# Nanobody variants against a bacterial sensory rhodopsin transducer

Target, sensory rhodopsin transducer: MAGKKTWYFPDGELPPPGDGDPQGHESIIILNPNSEEARVEVALYWADKAPDRFNVDVEPERVRCLRTNVTTDMGGFELPREVQYGIRLTSDVGIVAQYGRLDVRQPNMAFYTTPGYHED

Starting nanobody, numbered sequentially along the chain: EVKLVESGGGLVQPGGSLRLSCAASGFTFSDNKMGWYRQTPGKQRDLVADIFSSGGTKYGDSVKGRFTISRDNTKNTVYLQMNSLKPEDTAVYYCARWAFEDGKFVDYWGQGTQVTVSS

In silico complex, binder last:
Amino acid sequence: MAGKKTWYFPDGELPPPGDGDPQGHESIIILNPNSEEARVEVALYWADKAPDRFNVDVEPERVRCLRTNVTTDMGGFELPREVQYGIRLTSDVGIVAQYGRLDVRQPNMAFYTTPGYHED
Amino acid sequence: EVKLVESGGGLVQPGGSLRLSCAASGFTFSDNKMGWYRQTPGKQRDLVADIFSSGGTKYGDSVKGRFTISRDNTKNTVYLQMNSLKPEDTAVYYCARWAFEDGKFVDYWGQGTQVTVSS
């Protein structure tokens, strides 16, 4: 079984879209290297309220990208801009996950990715 | 509240066709895999077809080439087109989805729709 079942990205923040292309955004990337589907709960942790939760699937041997500015990617949740939150992924099979953020408020742009923290 | 409502079953002769529909609500339909399963009395439910959020599909061996699963995310509906029906296809057909609740993965399905293939 490749990958890990639990992943955390504690430093989420959806930046403003800006005026150009590419626009500011976040990406949660889920790679399923296994021969079985991955069933994944996404939990969004807030500083001042209970978590929001939704579910996604990833086909065997596929990758899925969730853009946090796209409501239909994010379980119907419209995330606030410039508000820090945390992300937990819980999967029934092993996955490999990555978080990325592109902030375009400056002309040179700020881009960062992280594999976060995983357990099991 | 998650609801799955199947329709379109009925009595049909061998070689005939039926189209099943499943109307879904209470979750973000476009994010989730949907499936059709079937069950005859005294047997466990069998996979008929899955359709992933990507549109990718998987079929049970006994229906491959005869059945087609599809989805309409604007209507929150999944379909099963059943062609070249055989008496062995007689069963209750269930629309299905999964969820994660209270630390575990749980399957949901509706009340089912009867398909009877009889000469």

All structures and binding effects here are model predictions, and experiments might show something different.

## 1. Arg97→Lys

After Arg97→Lys, the binder is predicted to bind about as before. The arginine, in CDR3, only grazes target Asn55, and the lysine makes no steady contact with the target. The swap keeps the positive charge and has little contact to lose, which may explain the tolerance. The starting design remains the incumbent.

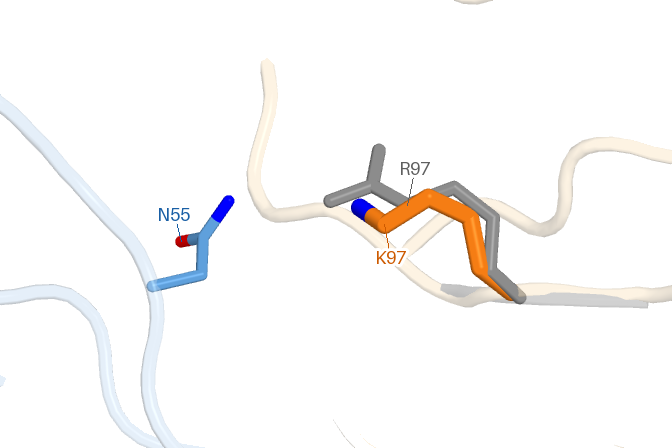
Arg97→Lys near target Asn55, with the old side chain in gray, the new one in orange and the target in blue. Dashes in these pictures mark polar contacts in a single prediction; the description keeps to bonds found in a majority of the models.

## 2. Lys33→Asn/Ala99→Gln

If the binder takes on Lys33→Asn/Ala99→Gln, its engagement with the target is expected to be impaired. In CDR1, Lys33 lies against target Glu37 and Asp57 and forms a salt bridge with Glu37, while Ala99 in CDR3 just brushes target Asn55. The new design cannot be placed reliably. Losing the salt bridge is a plausible cost, but the effects of the two swaps cannot be separated.

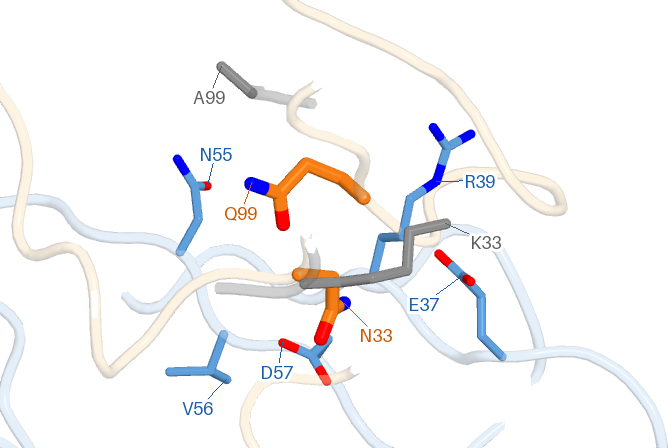
Lys33→Asn/Ala99→Gln laid onto the incumbent's pose, near target Glu37, Asn55 and Asp57.

## 3. Lys33→His/Trp98→Asp

With Lys33→His/Trp98→Asp, predicted binding gets worse. Histidine is shorter than lysine and mostly neutral, so it is probably a poorer partner for target Glu37. The other swap removes a broad CDR3 ring that covers target Arg39 and Val40 and the strand from Asn55 to Asp57. No dependable pose emerges, and neither swap can be blamed alone.

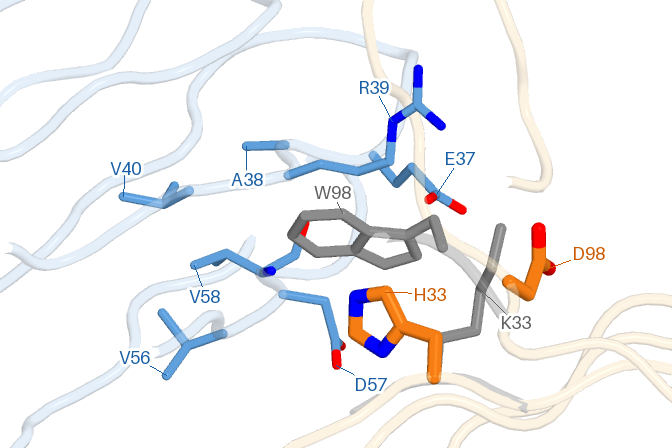
Lys33→His/Trp98→Asp laid onto the incumbent's pose, near target Glu37, Arg39 and Asp57.

## 4. Asn32→Glu

In the model, Asn32→Glu appears to compromise binding. Asn32 of CDR1 has only glancing contact with target Asn55 and Asp57, and the glutamate's placement is uncertain. Repulsion from target Asp57 is possible, but the contacts do not establish a cause.

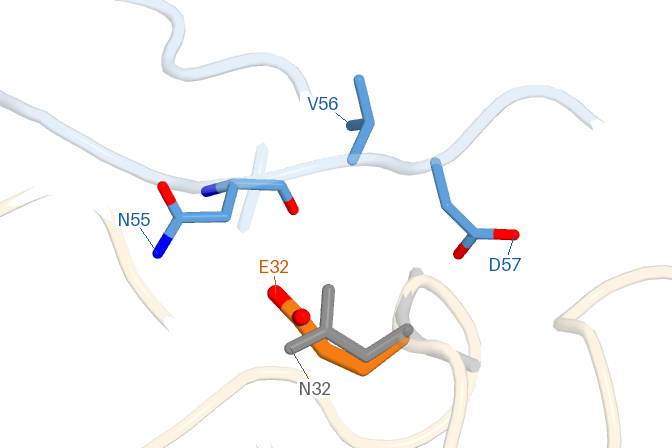
Asn32→Glu beside target Asn55, Val56 and Asp57.

## 5. Asp31→Arg/Asn32→His

The binder is altered by Asp31→Arg/Asn32→His, and its predicted grip loosens. In CDR1, Asp31 rests on target Val56, pairs with target Arg64 and hydrogen-bonds to the backbone of target Gly75. Arginine would replace that salt bridge with facing positive charges. This could contribute, although the design has no reliable pose and the histidine may carry its own cost.

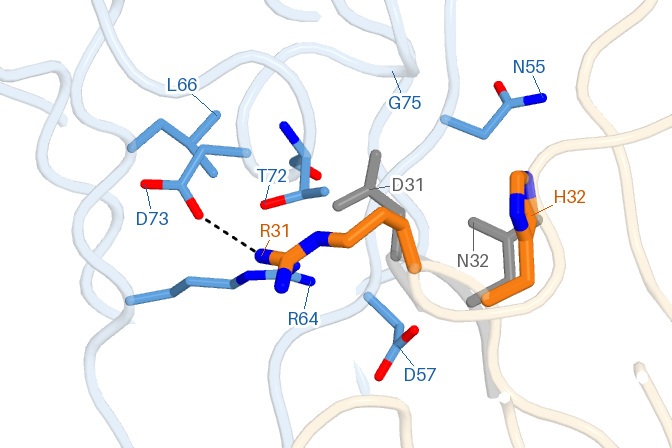
Asp31→Arg/Asn32→His with target Asn55, Asp57, Arg64 and Gly75.

## 6. Asn32→Ser

After Asn32→Ser, the binder is predicted to bind more loosely. The light contacts with target Asn55 and Asp57 do not explain this, and the new pose is unresolved. Since a small neutral residue and an acidic one both fall short, the asparagine may help to shape CDR1.

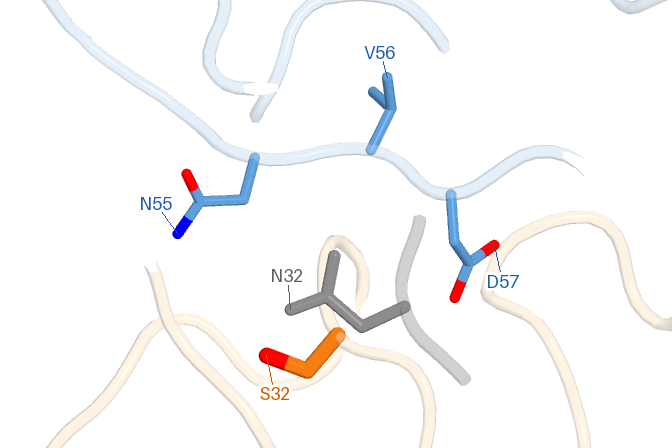
Asn32→Ser next to target Asn55, Val56 and Asp57.

## 7. Thr28→His

If the binder takes on Thr28→His, its engagement is expected to be enhanced. Thr28 in CDR1 touches target Gly75 and hydrogen-bonds to its backbone. Histidine gives up that bond but spreads across target Thr72, Gly75 and Gly76. Glycines leave the backbone exposed, and a flat ring probably covers such a surface better than a short, branched side chain. This design becomes the incumbent.

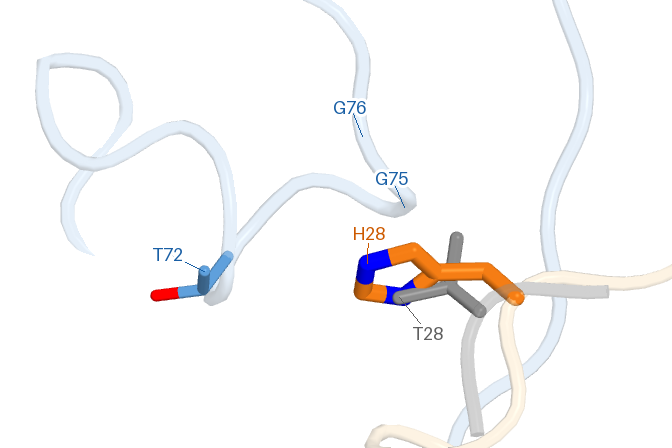
Thr28→His with target Thr72, Gly75 and Gly76.

## 8. Ser54→Tyr

With Ser54→Tyr, computed binding gets worse. Either residue at this CDR2 position hydrogen-bonds to target Glu59, and tyrosine also leans on target Glu59 and Arg64. Binder Asp31 and Trp98 gain hydrogen bonds, but Asp31 loses its salt bridge to target Arg64. Binder Ser53 also loses its backbone hydrogen bond to target Asp57, and binder His28 leaves target Thr72. The bulky ring seems to unsettle its neighbours.

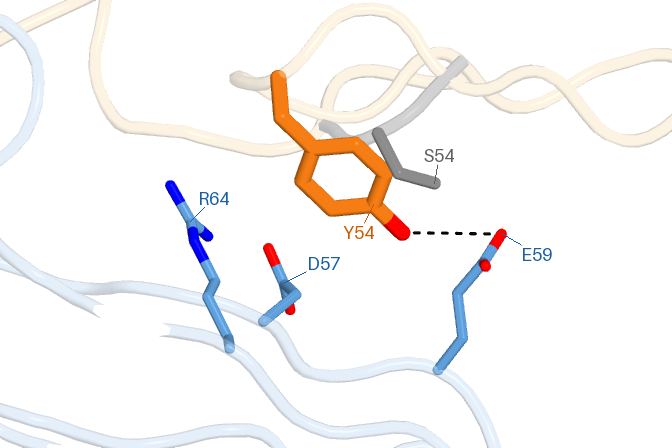
Ser54→Tyr among target Asp57, Glu59 and Arg64.

## 9. Lys33→Arg/Phe52→Arg

In the model, Lys33→Arg/Phe52→Arg appears to compromise binding severely. Binder Lys33 pairs with target Glu37, and Phe52 in CDR2 lies across target Glu37 and Glu59. Arginines might seem suited to this acidic patch, yet the design finds no convincing pose. Shape may matter as much as charge here, though the cost of each swap is unknown.

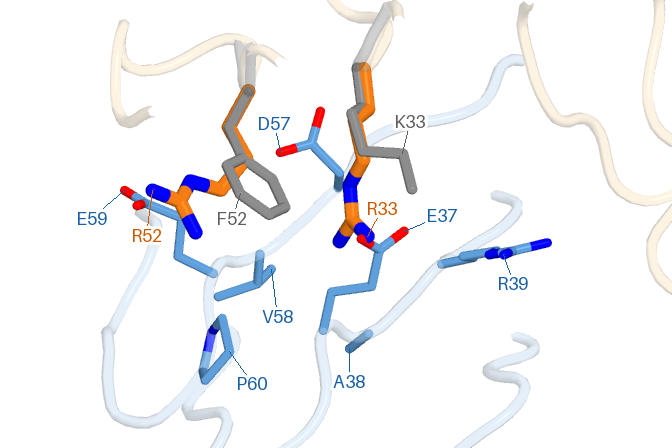
Lys33→Arg/Phe52→Arg laid onto the incumbent's pose, near target Glu37, Asp57 and Glu59.

## 10. Phe105→Leu

The binder is altered by Phe105→Leu, and its predicted grip tightens. The CDR3 phenylalanine contacts target Arg39, Ser91 and Asp92, whereas leucine here keeps only Arg39. Binder Phe100 gains contact with target Arg39 and Val40, while binder Trp98 leaves Val40 and binder Asp107 loses its salt bridge to Arg39. The smaller hydrophobic side chain may let the loop settle better, though this mixed exchange is no clear explanation. The new incumbent carries His28 and Leu105.

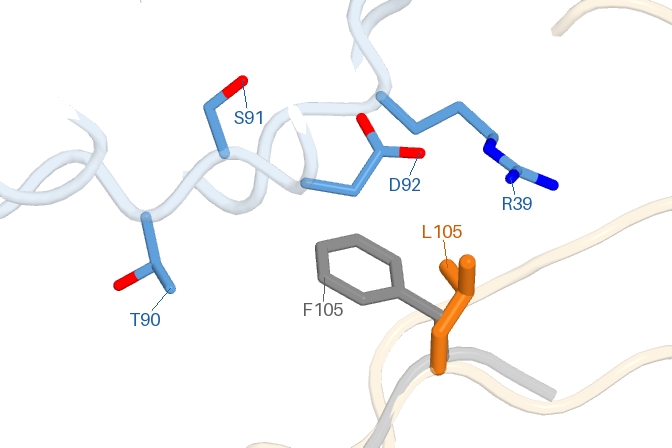
Phe105→Leu with target Arg39, Ser91 and Asp92.

## 11. Phe52→Arg

After Phe52→Arg, the binder is predicted to bind far more loosely. In the incumbent, the ring rests against target Glu37, Asp57 and Glu59; with arginine, the complex cannot be modelled confidently. The swap is therefore costly even with binder Lys33 intact. A complementary charge apparently cannot replace the ring's fit against the carbon portions of these acidic residues.

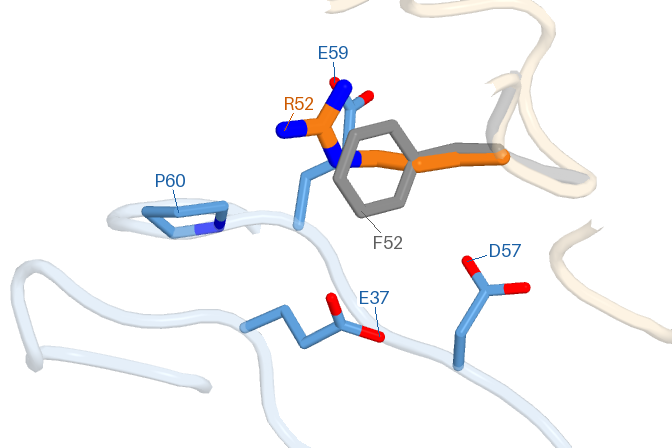
Phe52→Arg laid onto the incumbent's pose, near target Glu37, Asp57 and Glu59.

## 12. Asp31→Asn/Trp98→Asp

If the binder takes on Asp31→Asn/Trp98→Asp, its engagement is expected to be enhanced. Binder Asn31 gives up the salt bridge to target Arg64 but reaches that residue through a backbone hydrogen bond. It keeps the bond to target Gly75, adds one to the backbone of target Thr72, touches target Val56 and pairs backbone to backbone with target Asp57.

Binder Asp98 trades the tryptophan's broad coverage for a salt bridge with target Arg39, despite the like charge of target Glu37 nearby. Binder Phe100 shifts from target Val40 and Glu41 toward Ser91 and Asp92. Either swap, or both, could supply the gain. Asp98 also appears in design 3, which suggests that the loss there reflects His33 or the different background. Both swaps join the incumbent.

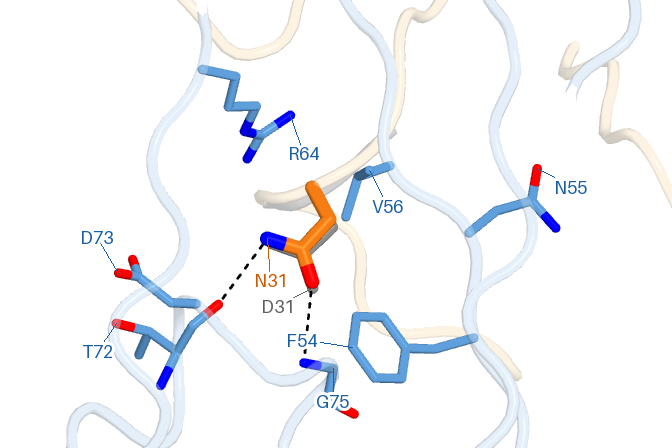
Asp31→Asn with target Val56, Arg64, Thr72 and Gly75.

## 13. Phe100→Gln

With Phe100→Gln, predicted binding gets worse. The CDR3 ring sits against target Arg39, Thr90, Ser91 and Asp92, while its backbone hydrogen-bonds to target Asn55. Glutamine keeps that bond, contacts target Arg39, Glu41 and Asp92, and bonds to the backbone of target Ser91. Binder Asp102 even gains salt bridges to target Arg53 and Arg88. These polar gains apparently do not repay the loss of the ring and of some CDR1 contacts.

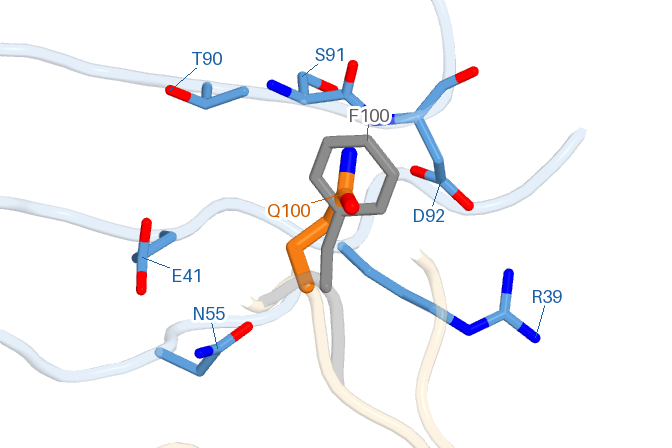
Phe100→Gln among target Arg39, Glu41, Thr90, Ser91 and Asp92.

## 14. Phe52→Tyr/Ser53→His

In the model, Phe52→Tyr/Ser53→His appears to compromise binding greatly. Tyrosine stays against target Glu59 but loses Glu37. Ser53 in CDR2 hydrogen-bonds to target Asp57 and Arg64, whereas histidine merely rests against Arg64, perhaps too large for the serine's niche. Both the lost packing and the lost bonds could matter, and this design does not separate them.

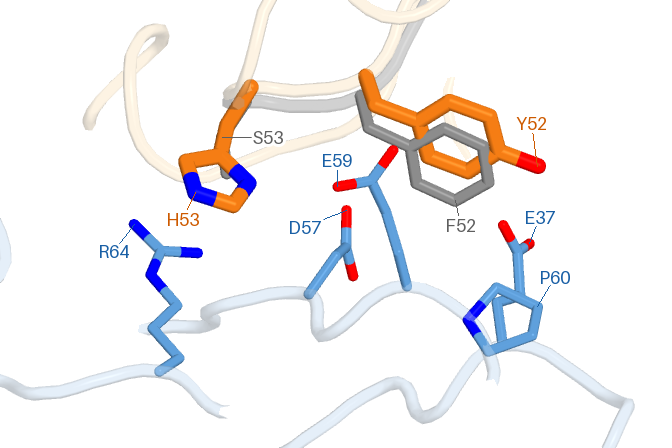
Phe52→Tyr/Ser53→His with target Glu37, Asp57, Glu59 and Arg64.

## 15. Phe100→Asn

The binder is altered by Phe100→Asn, and its predicted grip loosens sharply. The ring that spans target Arg39 and Thr90 to Asp92 is gone, and no trustworthy pose remains. Asparagine is polar like glutamine but shorter, so it plausibly fills even less of the vacated space.

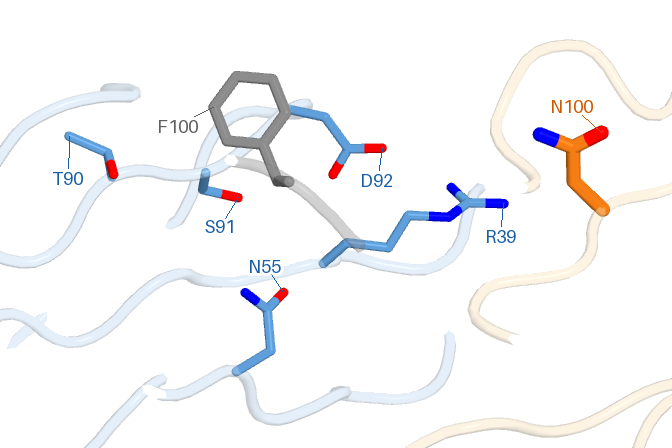
Phe100→Asn laid onto the incumbent's pose, near target Arg39, Thr90, Ser91 and Asp92.

## 16. Phe52→Met/Phe100→Tyr

After Phe52→Met/Phe100→Tyr, the binder is predicted to bind much more loosely. Tyrosine reproduces the contacts of binder Phe100, and methionine retains target Glu37 and Glu59 while adding Asp57. Nearby, binder Asn31 loses its bond to target Gly75, and binder Lys33 exchanges packing against target Asp57 for a backbone hydrogen bond. These modest shifts do not account for so large a drop.

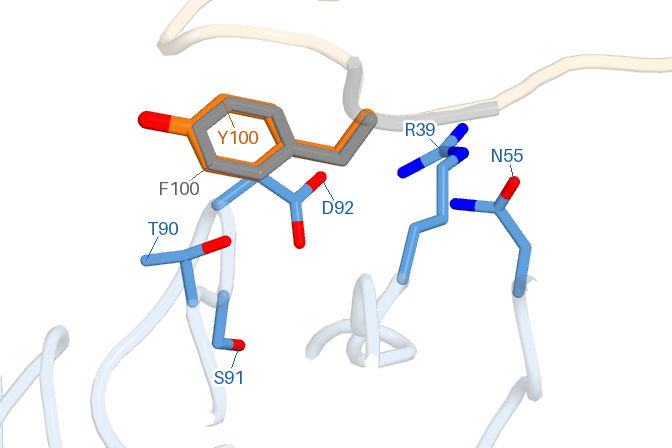
Phe100→Tyr with target Arg39, Asn55, Thr90, Ser91 and Asp92.

## 17. Phe52→Met

If the binder takes on Phe52→Met alone, its engagement is expected to be badly impaired. Methionine again reaches target Glu37, Asp57 and Glu59, and binder Lys33 makes the same exchange at target Asp57. The contacts say little about the cause, but a flexible chain may be a poor substitute for a rigid, flat ring. This swap is enough to produce a loss like that of design 16, leaving the effect of Tyr100 undetermined.

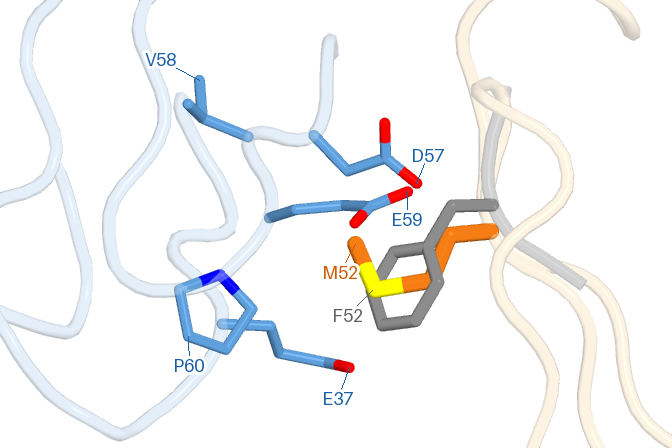
Phe52→Met beside target Glu37, Asp57 and Glu59.

## The best design and what the target favors

Design 12 is the best overall. It carries Thr28→His/Asp31→Asn/Trp98→Asp/Phe105→Leu, has a confidently modelled interface and is predicted to bind far better than the start.

Final sequence: EVKLVESGGGLVQPGGSLRLSCAASGFHFSNNKMGWYRQTPGKQRDLVADIFSSGGTKYGDSVKGRFTISRDNTKNTVYLQMNSLKPEDTAVYYCARDAFEDGKLVDYWGQGTQVTVSS

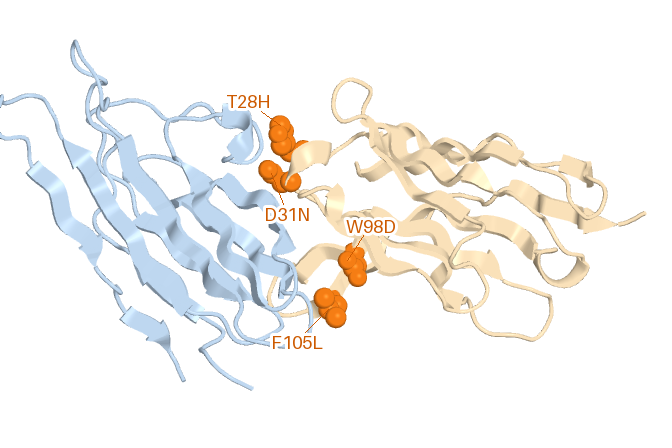
The final complex, with the target in pale blue, the binder in pale orange and the side chains that differ from the start as orange spheres.

In CDR1, the predictions favor a flat histidine at 28 against target Thr72, Gly75 and Gly76, with asparagine retained at 32. They also favor hydrogen-bonding Asn31 together with CDR3 Asp98, which pairs with target Arg39; the evidence supports those two only in combination.

At the acidic patch of target Glu37, Asp57 and Glu59, they favor phenylalanine at binder position 52 and a small hydrogen-bonding serine at 54. Binder Lys33 and Ser53 supply a salt bridge and hydrogen bonds that look worth keeping, though neither is varied alone. Around target Arg39 and Thr90 to Asp92, the preference is for hydrophobic side chains in CDR3: an aromatic ring at 100 and the smaller leucine at 105.

The predictions disfavor arginine or methionine at binder position 52, polar amides at 100, a bulky tyrosine at 54, and glutamate or serine at 32. Even on this highly charged surface, they favor keeping a well-fitted ring over trading it for extra charge or hydrogen bonds.